# Nanobody substitutions against a Chloroflexota alanine–tRNA ligase

The target was alanine–tRNA ligase from a Chloroflexota bacterium, possibly a single domain of it.

Target sequence: MPRPTEIAARASEVAPGIRLAAYAGPFESVEVMKAAAKDVRRTLSSGVIALGLDADEPQLFVSVSDDLVGRGISAGALVQAAVPVIAGRGGGRPEMAQGKGSRREGLAGALEAIGDALRNGSAGNGRATGGSG

Starting nanobody, numbered sequentially along the chain: QVQLVESGGGSVQPGGSLRLSCVVSGYTDSIYALGWFRQVPGKGLEWVSGIKVDSGNTYYADSVKGRFTISQDNAKNTVYLQMNSLKPEDTAMYYCAANTYIESDNSVVRYWGKGTQVTVSS

The predicted pose of the binder on its target:
């Protein structure tokens, strides 16, 4: 299993100024996965960290750096976009969020959904409508 | 309902200053980020500056750092963008936005104003 620094080194810029570090693997526990996310976040200083626990009941942990939260990116929103792929539920704060599901084989696709959400949101799709909710 | 109303746009010569205002009505505790985007005709939307609401920390795109300052007045539910040392490339429609995230999602509601035009020309 790669070290947190190796996970951070694989980060890609999915949109201008937005890096994503994503990894799914056999973490020994959710606590180990969260600790890894913290270390990845520290190494990147700015980015979205999306980790998946590869198990019969797959889990997601997403962390978003404060500067990206200030841009309007939300870990809770990213988890909500991803959890259907693992037949799961989840949510959280803009800075961090979790999900848990029942469809193990969907975990890689769930991480891909997070990447797609980040790419699509930054594509300049201009939703400059009047401020209706 | 949350509404965002921008004002303060206009025409100015290069090197000039403008201050944009955005009044937020119908405020809700679910707003975690407030900020400004801009759009130049023929280009996509560009993030300019934002505030993380709970901390008050401010963030800027590299293209505006040192020239633009974002601030908020909680008593008036107003966000400001002070734009100094304006350049022709700052010409754009400027939009105030809340909880603008870069993906579409049913669980997070994004709010946009109608925009205010800034034109920088000699």
């Amino acid at each position: 299993m790669p070290r947190p620094t190796e996970i951070a080194a694989r980060a890609s810029e999915v949109a201008p100024g937005i890096r994503l570090a994503a990894y799914a693997g056999p973490f020994e526990s959710v606590e180990v996965m969260k600790a890894a996310a913290k270390d990845v976040r520290r190494t990147l200083s700015s980015g979205v960290i999306a980790l998946g626990l590869d198990a019969d009941e797959p889990q997601l942990f997403v962390s978003v750096s404060d500067d990206l939260v200030g841009r309007g990116i939300s870990a809770g929103a990213l988890v909500q976009a991803a959890v259907p792929v693992i037949a799961g539920r989840g949510g959280g704060r803009p800075e961090m969020a979790q999900g848990k599901g029942s469809r193990r084989e969907g975990l890689a696709g769930a991480l891909e959904a997070i990447g797609d959400a980040l790419r699509n949101g930054s594509a300049g799709n201009g939703r400059a409508t009047g401020g209706s909710g | 309902q949350v509404q965002l109303v921008e004002s303060g746009g206009g025409s100015v010569q290069p090197g000039g200053s403008l201050r944009l205002s955005c009044v937020v009505s119908g405020y809700t505790d679910s707003i975690y980020a407030l900020g400004w985007f801009r759009q130049v005709p023929g280009k996509g939307l560009e993030w300019v500056s934002g505030i993380k609401v709970d901390s008050g920390n401010t963030y800027y795109a590299d293209s505006v750092k040192g020239r633009f300052t974002i601030s908020q007045d909680n008593a008036k539910n107003t966000v400001y963008l002070q734009m100094n040392s304006l350049k022709p490339e700052d010409t754009a429609m400027y939009y105030c936005a809340a909880n603008t995230y870069i993906e579409s999602d049913n669980s997070v509601v994004r709010y946009w104003g109608k925009g205010t035009q800034v034109t920088v020309s000699s």

All structures and binding outcomes here were predicted by a computer model, and none was measured.

## Side chains along CDR3

The first variant, Thr100→Tyr in the nanobody's CDR3, decreased predicted affinity. Thr100 had only grazed the target's Arg71 and Gly72, and with tyrosine the model could not place the nanobody reliably. The large ring may have been hard to accommodate there.

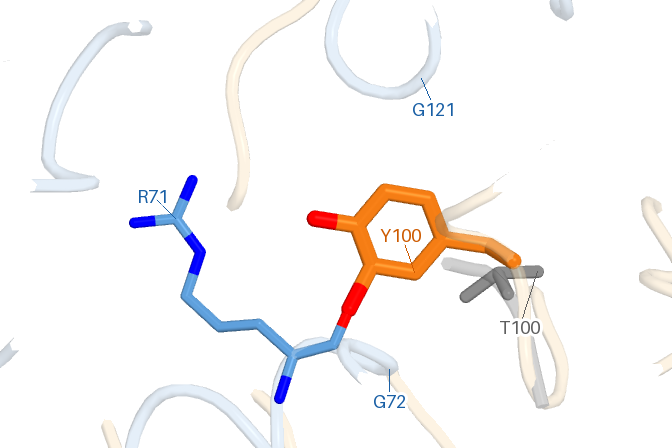
Thr100→Tyr near target Arg71, Gly72 and Gly121, with the old side chain in gray, the new one in orange and target residues in blue. These views use one predicted model apiece and draw its polar contacts as dashes; the text counts only contacts that most of the models share.

Val108→Ser was also predicted to diminish binding. The valine had rested against Ala77 on a target helix, while the serine variant had no dependable binding position. A small hydroxyl group was probably a poor partner for alanine's methyl group.

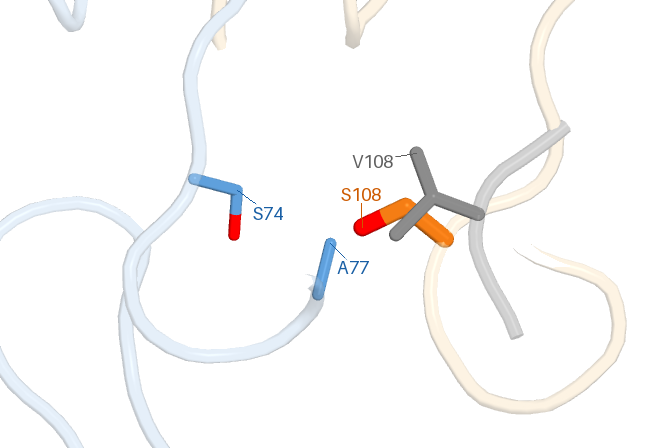
Val108→Ser beside target Ser74 and Ala77.

With Asn106→Asp, the nanobody was less likely to bind, by the model. Asn106 had made no consistent target contact, yet introducing a negative charge left the docking uncertain. The contacts did not explain this, and the starting sequence remained the working design.

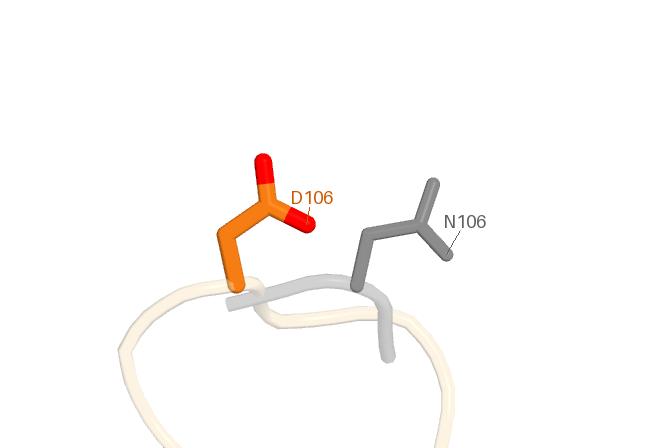
Asn106→Asp, with no target residue close enough to be drawn.

## The tyrosines of CDR1 and CDR2

Predicted affinity fell sharply with Tyr32→Val in CDR1. The tyrosine had lain against the target's Val69, Gly72, Ser74 and Pro94 and hydrogen-bonded to the Gly72 backbone. With valine, no credible complex emerged. Valine is hydrophobic, but it lacks the reach and the hydroxyl that probably let tyrosine bridge these residues.

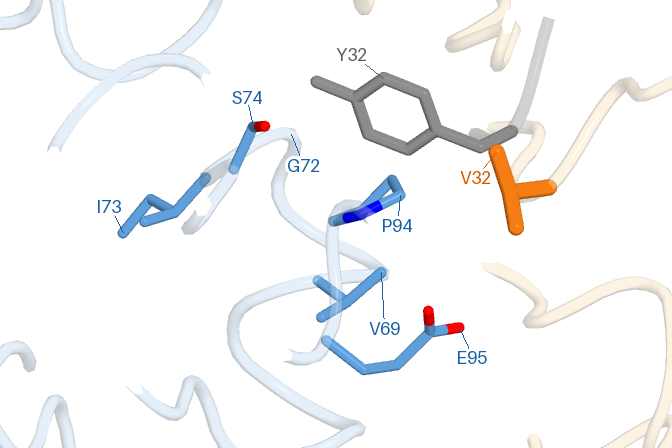
Tyr32→Val among target Val69, Gly72, Ser74 and Pro94.

Tyr59→Asn in CDR2 was expected to hurt binding badly. Tyr59 had covered Asp66, Asp67 and Gly70 on a target helix, and the model found no trustworthy arrangement with asparagine. Because glycine has no side chain, it leaves a flat spot on a helix, which an aromatic ring may cover better than a small amide.

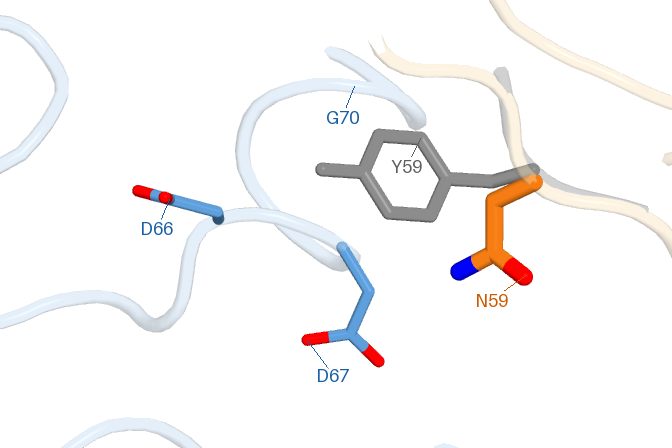
Tyr59→Asn, laid onto the earlier design's pose, with target Asp66, Asp67 and Gly70.

Back in CDR1, Tyr32→Asp was predicted to diminish binding greatly. The tyrosine's contacts around target Gly72 gave way to an unresolved binding position. Aspartate is short and charged, so it was probably ill suited to the nonpolar surfaces of the target's Val69 and Pro94.

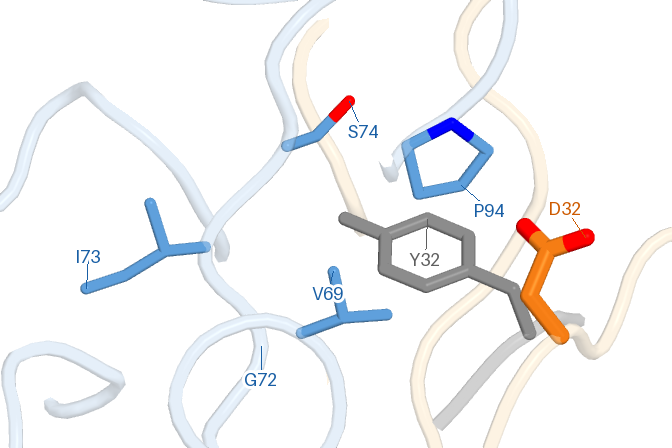
Tyr32→Asp near target Val69, Gly72 and Pro94.

Tyr32→Ala likewise caused a large decrease in predicted affinity. Cutting the side chain back to a methyl removed the ring and its hydrogen-bonding group, and the complex again could not be modelled with confidence. Since alanine adds neither charge nor bulk, the loss of tyrosine itself seemed to be the problem. None of these substitutions was kept.

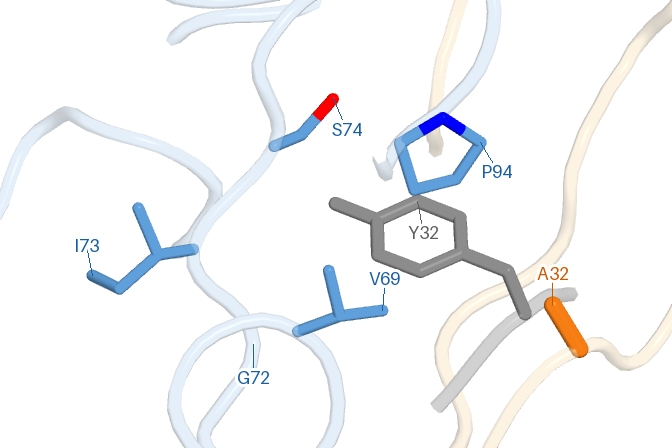
Tyr32→Ala near target Val69, Gly72 and Pro94.

## Around the target's Asp66–Gly72 stretch and Glu95

Asn99→Phe, near the start of CDR3, was predicted to boost binding greatly. Where asparagine had only brushed target Gly72, phenylalanine lay against both Arg71 and Gly72. The nanobody also shifted: its Tyr101 gained contact with the target's Gly92, Arg93 and Pro94, while its Tyr32 lost contact with Ser74.

A flat ring suits both the exposed backbone of a glycine and the hydrocarbon stem of an arginine. The benefit may have come from that fit, from the repositioned Tyr101, or from both. This variant became the working design.

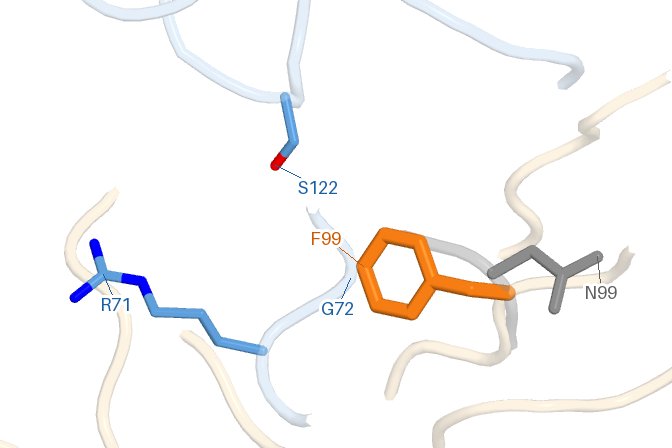
Asn99→Phe with target Arg71, Gly72 and Ser122.

On that background, Asp54→Arg in CDR2 decreased predicted affinity. Asp54 had sat near the target's Glu95, an unfavorable pairing of negative charges, but the arginine ended up near the target's positive Arg93. One repulsion had apparently been traded for another.

The nanobody moved as well. Its Lys52 gained a salt bridge to target Asp66, and its Phe37 and Phe99 reached target Gly126 and Gly124, respectively. Meanwhile, nanobody Asn106 lost the backbone hydrogen bond to target Gln80 that it made in the working design.

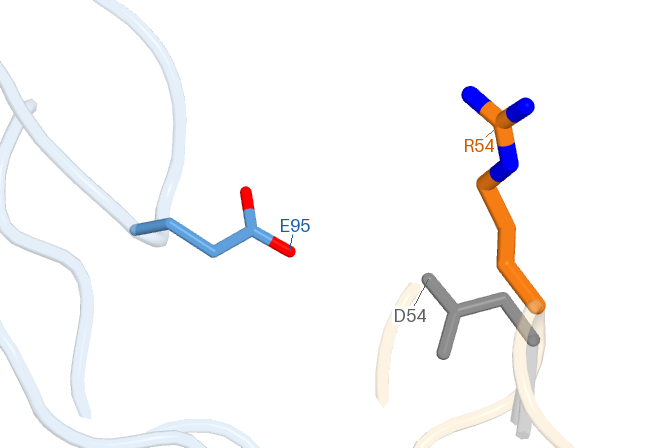
Asp54→Arg beside target Glu95.

Tyr32→Asn made the working design far less likely to bind, by the model. Tyr32 had still been touching target Val69, Gly72 and Pro94 and hydrogen-bonding to the Gly72 backbone, whereas the asparagine variant could not be docked convincingly. An amide can form hydrogen bonds too, but it presumably lacked the length and surface to replace the ring, even with Phe99 present.

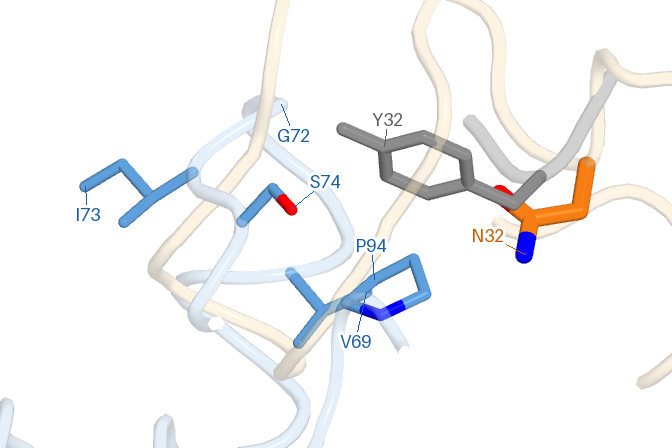
Tyr32→Asn, laid onto the earlier design's pose, with target Val69, Gly72 and Pro94.

A steep drop in predicted affinity also followed Tyr59→Ile. In a shifted complex, isoleucine touched the target's Asp67 and Arg71, giving up the tyrosine's contacts with Asp66 and Gly70. Taken with the asparagine result, this suggested that the helix called for tyrosine's broad, flat shape, and that hydrophobicity alone was not enough. The working design kept Phe99 as its only substitution.

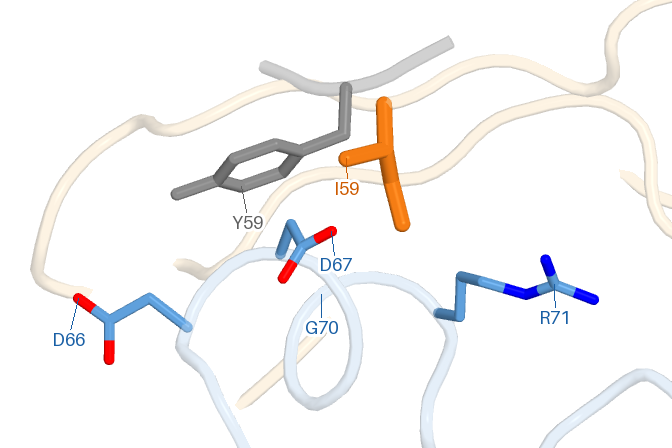
Tyr59→Ile with target Asp66, Asp67, Gly70 and Arg71.

## The target's C-terminal tail and Gly70

Arg110→Val in CDR3 left predicted affinity about the same. Arginine had hydrogen-bonded to the backbone of Ser122 in the target's glycine-rich tail, while valine only skimmed Gly126. Such a tail is probably flexible, which could explain why the hydrogen bond counted for little.

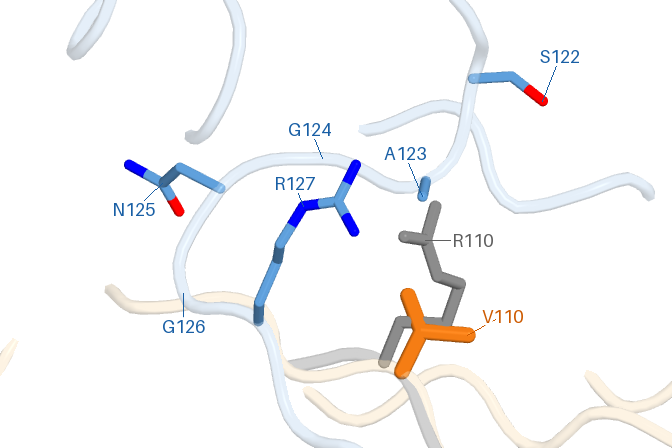
Arg110→Val beside the target stretch from Ser122 to Arg127.

Ala33→Val in CDR1 was expected to hurt binding. Both side chains touched target Gly70, but the neighboring contacts changed. Nanobody Lys52 left target Val69 and Glu95, losing the Glu95 salt bridge, and instead touched Gly70 and formed a salt bridge with Asp66. Nanobody Asn106 also reached target Gly92. Valine's extra bulk may have crowded a close approach to the helix, and the new contacts did not appear to compensate.

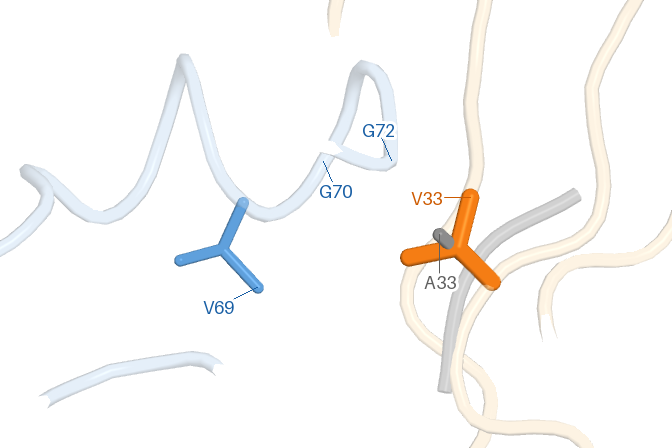
Ala33→Val with target Val69, Gly70 and Gly72.

Arg110→Lys made no appreciable difference to predicted binding. Lysine kept the positive charge but exchanged the hydrogen bond with target Ser122 for glancing contact with Gly121 and Thr129. As valine had fared similarly, neither the charge nor that bond seemed important. Arg110 and Ala33 stayed in the working design.

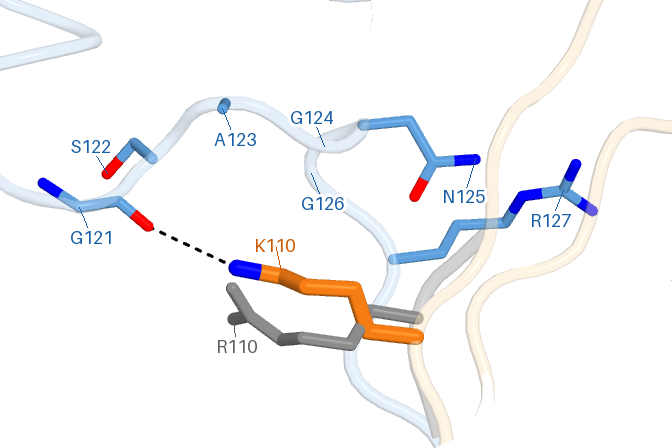
Arg110→Lys beside the target stretch from Gly121 to Arg127.

## The middle and end of CDR3

With Thr100→Val, the nanobody was about as likely to bind as before, by the model. Neither residue made sustained contact with the target in this complex. Valine is close to threonine in size and branching, which may explain why it was tolerated when tyrosine was not, although tyrosine had been tried before Phe99 was introduced.

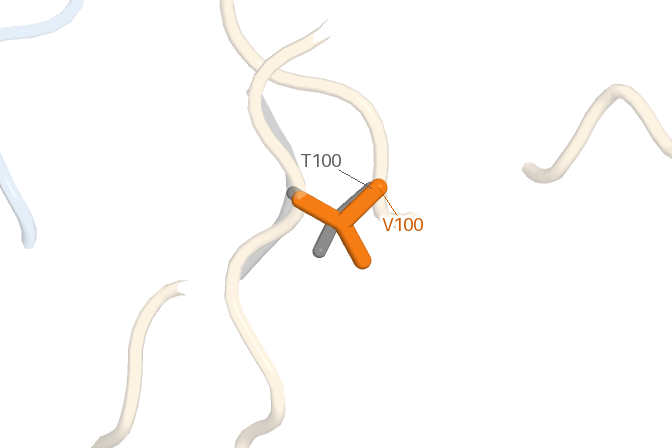
Thr100→Val, with no target residue near enough to be drawn.

Predicted affinity also held steady with Tyr111→Leu. The tyrosine had leaned on Thr129 in the target's tail, and leucine made only faint contact with Gly131. Elsewhere, nanobody Asn106 swapped its backbone hydrogen bond to target Gln80 for a hydrogen bond to the Gly92 backbone, while touching Gln80 and Gly91. Either the changes offset each other or the tail contact mattered little.

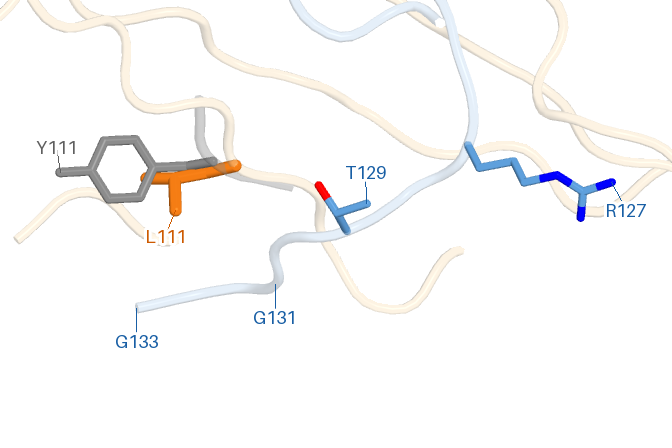
Tyr111→Leu near target Arg127, Thr129 and Gly131.

Tyr101→Phe was expected neither to help nor to hurt. Phenylalanine preserved the contacts with target Gly92, Arg93 and Pro94, suggesting that the hydroxyl was dispensable as long as the ring remained. Nanobody Val108 gained contact with target Gly124 and a backbone-to-backbone hydrogen bond with Gly126, without an overall benefit. None of these neutral substitutions was carried forward.

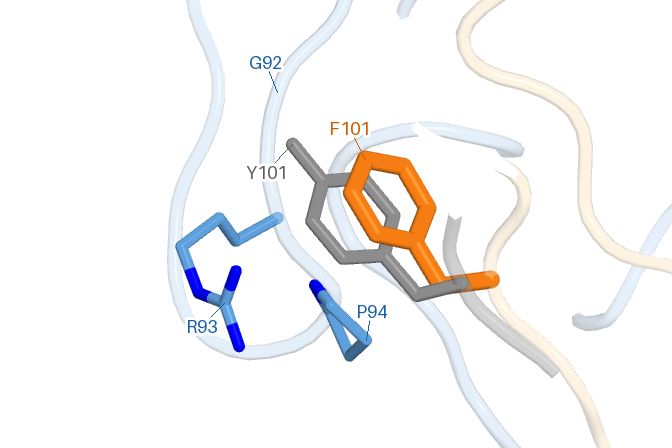
Tyr101→Phe against target Gly92, Arg93 and Pro94.

Val109→Tyr increased predicted affinity. Valine had just reached Arg127 in the target's tail, and tyrosine made no persistent target contact, so the contacts did not account for the gain. An effect on the shape of CDR3 was possible but unproven. The substitution joined the working design.

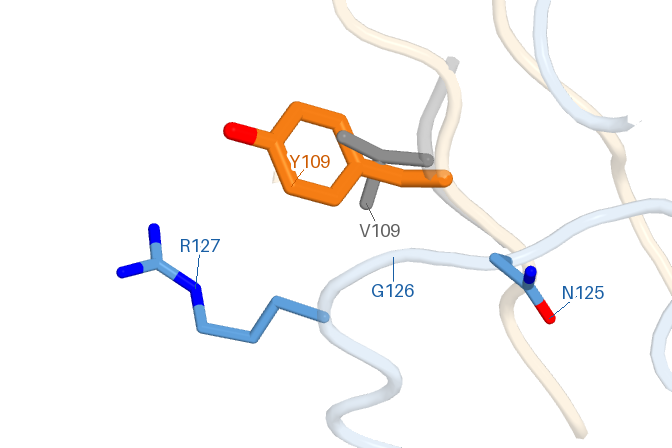
Val109→Tyr near target Asn125, Gly126 and Arg127.

## The interface as a whole

The best design overall carried Asn99→Phe/Val109→Tyr. It was predicted to bind far better than the starting nanobody, and its interface was modelled with confidence.

Final sequence: QVQLVESGGGSVQPGGSLRLSCVVSGYTDSIYALGWFRQVPGKGLEWVSGIKVDSGNTYYADSVKGRFTISQDNAKNTVYLQMNSLKPEDTAMYYCAAFTYIESDNSVYRYWGKGTQVTVSS

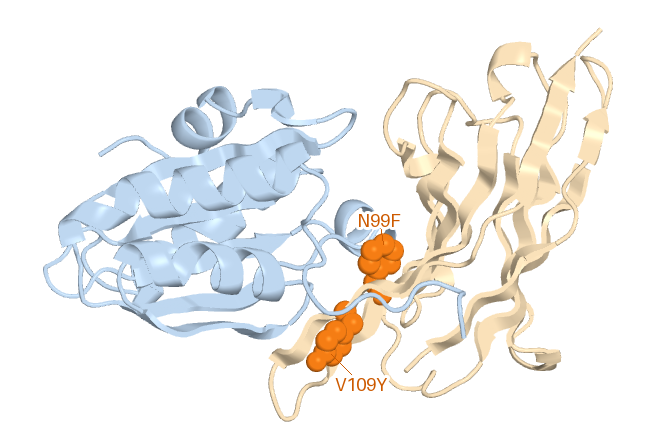
The final complex, with the target in pale blue, the nanobody in pale orange and the side chains that differ from the start as orange spheres.

The predictions favored aromatic rings over the target's Asp66–Gly72 stretch and the neighboring Gly92–Pro94 segment. Nanobody Tyr32 covered Val69, Gly72 and Pro94 and hydrogen-bonded to the Gly72 backbone, while Tyr59 covered Asp66, Asp67 and Gly70. Every replacement tried at either position was heavily penalized, though none was aromatic. Phenylalanine at nanobody position 99, against target Gly72, gave the largest predicted gain, and either tyrosine or phenylalanine served at position 101.

Around these rings, the model preferred a small alanine at nanobody position 33 facing target Gly70, a nonpolar valine at 108 facing Ala77, and tyrosine at 109 for reasons that remained unclear. Nanobody Lys52, paired with target Glu95, and Trp47, against Arg71, also belonged to the interface but were never substituted. Positions 110 and 111, beside the target's tail, tolerated the changes tried.

The predictions argued against smaller, nonaromatic residues at nanobody positions 32 and 59, added bulk at 33 or 100, serine at 108 and aspartate at 106. They also disfavored arginine at 54, where escaping the target's Glu95 meant meeting its Arg93.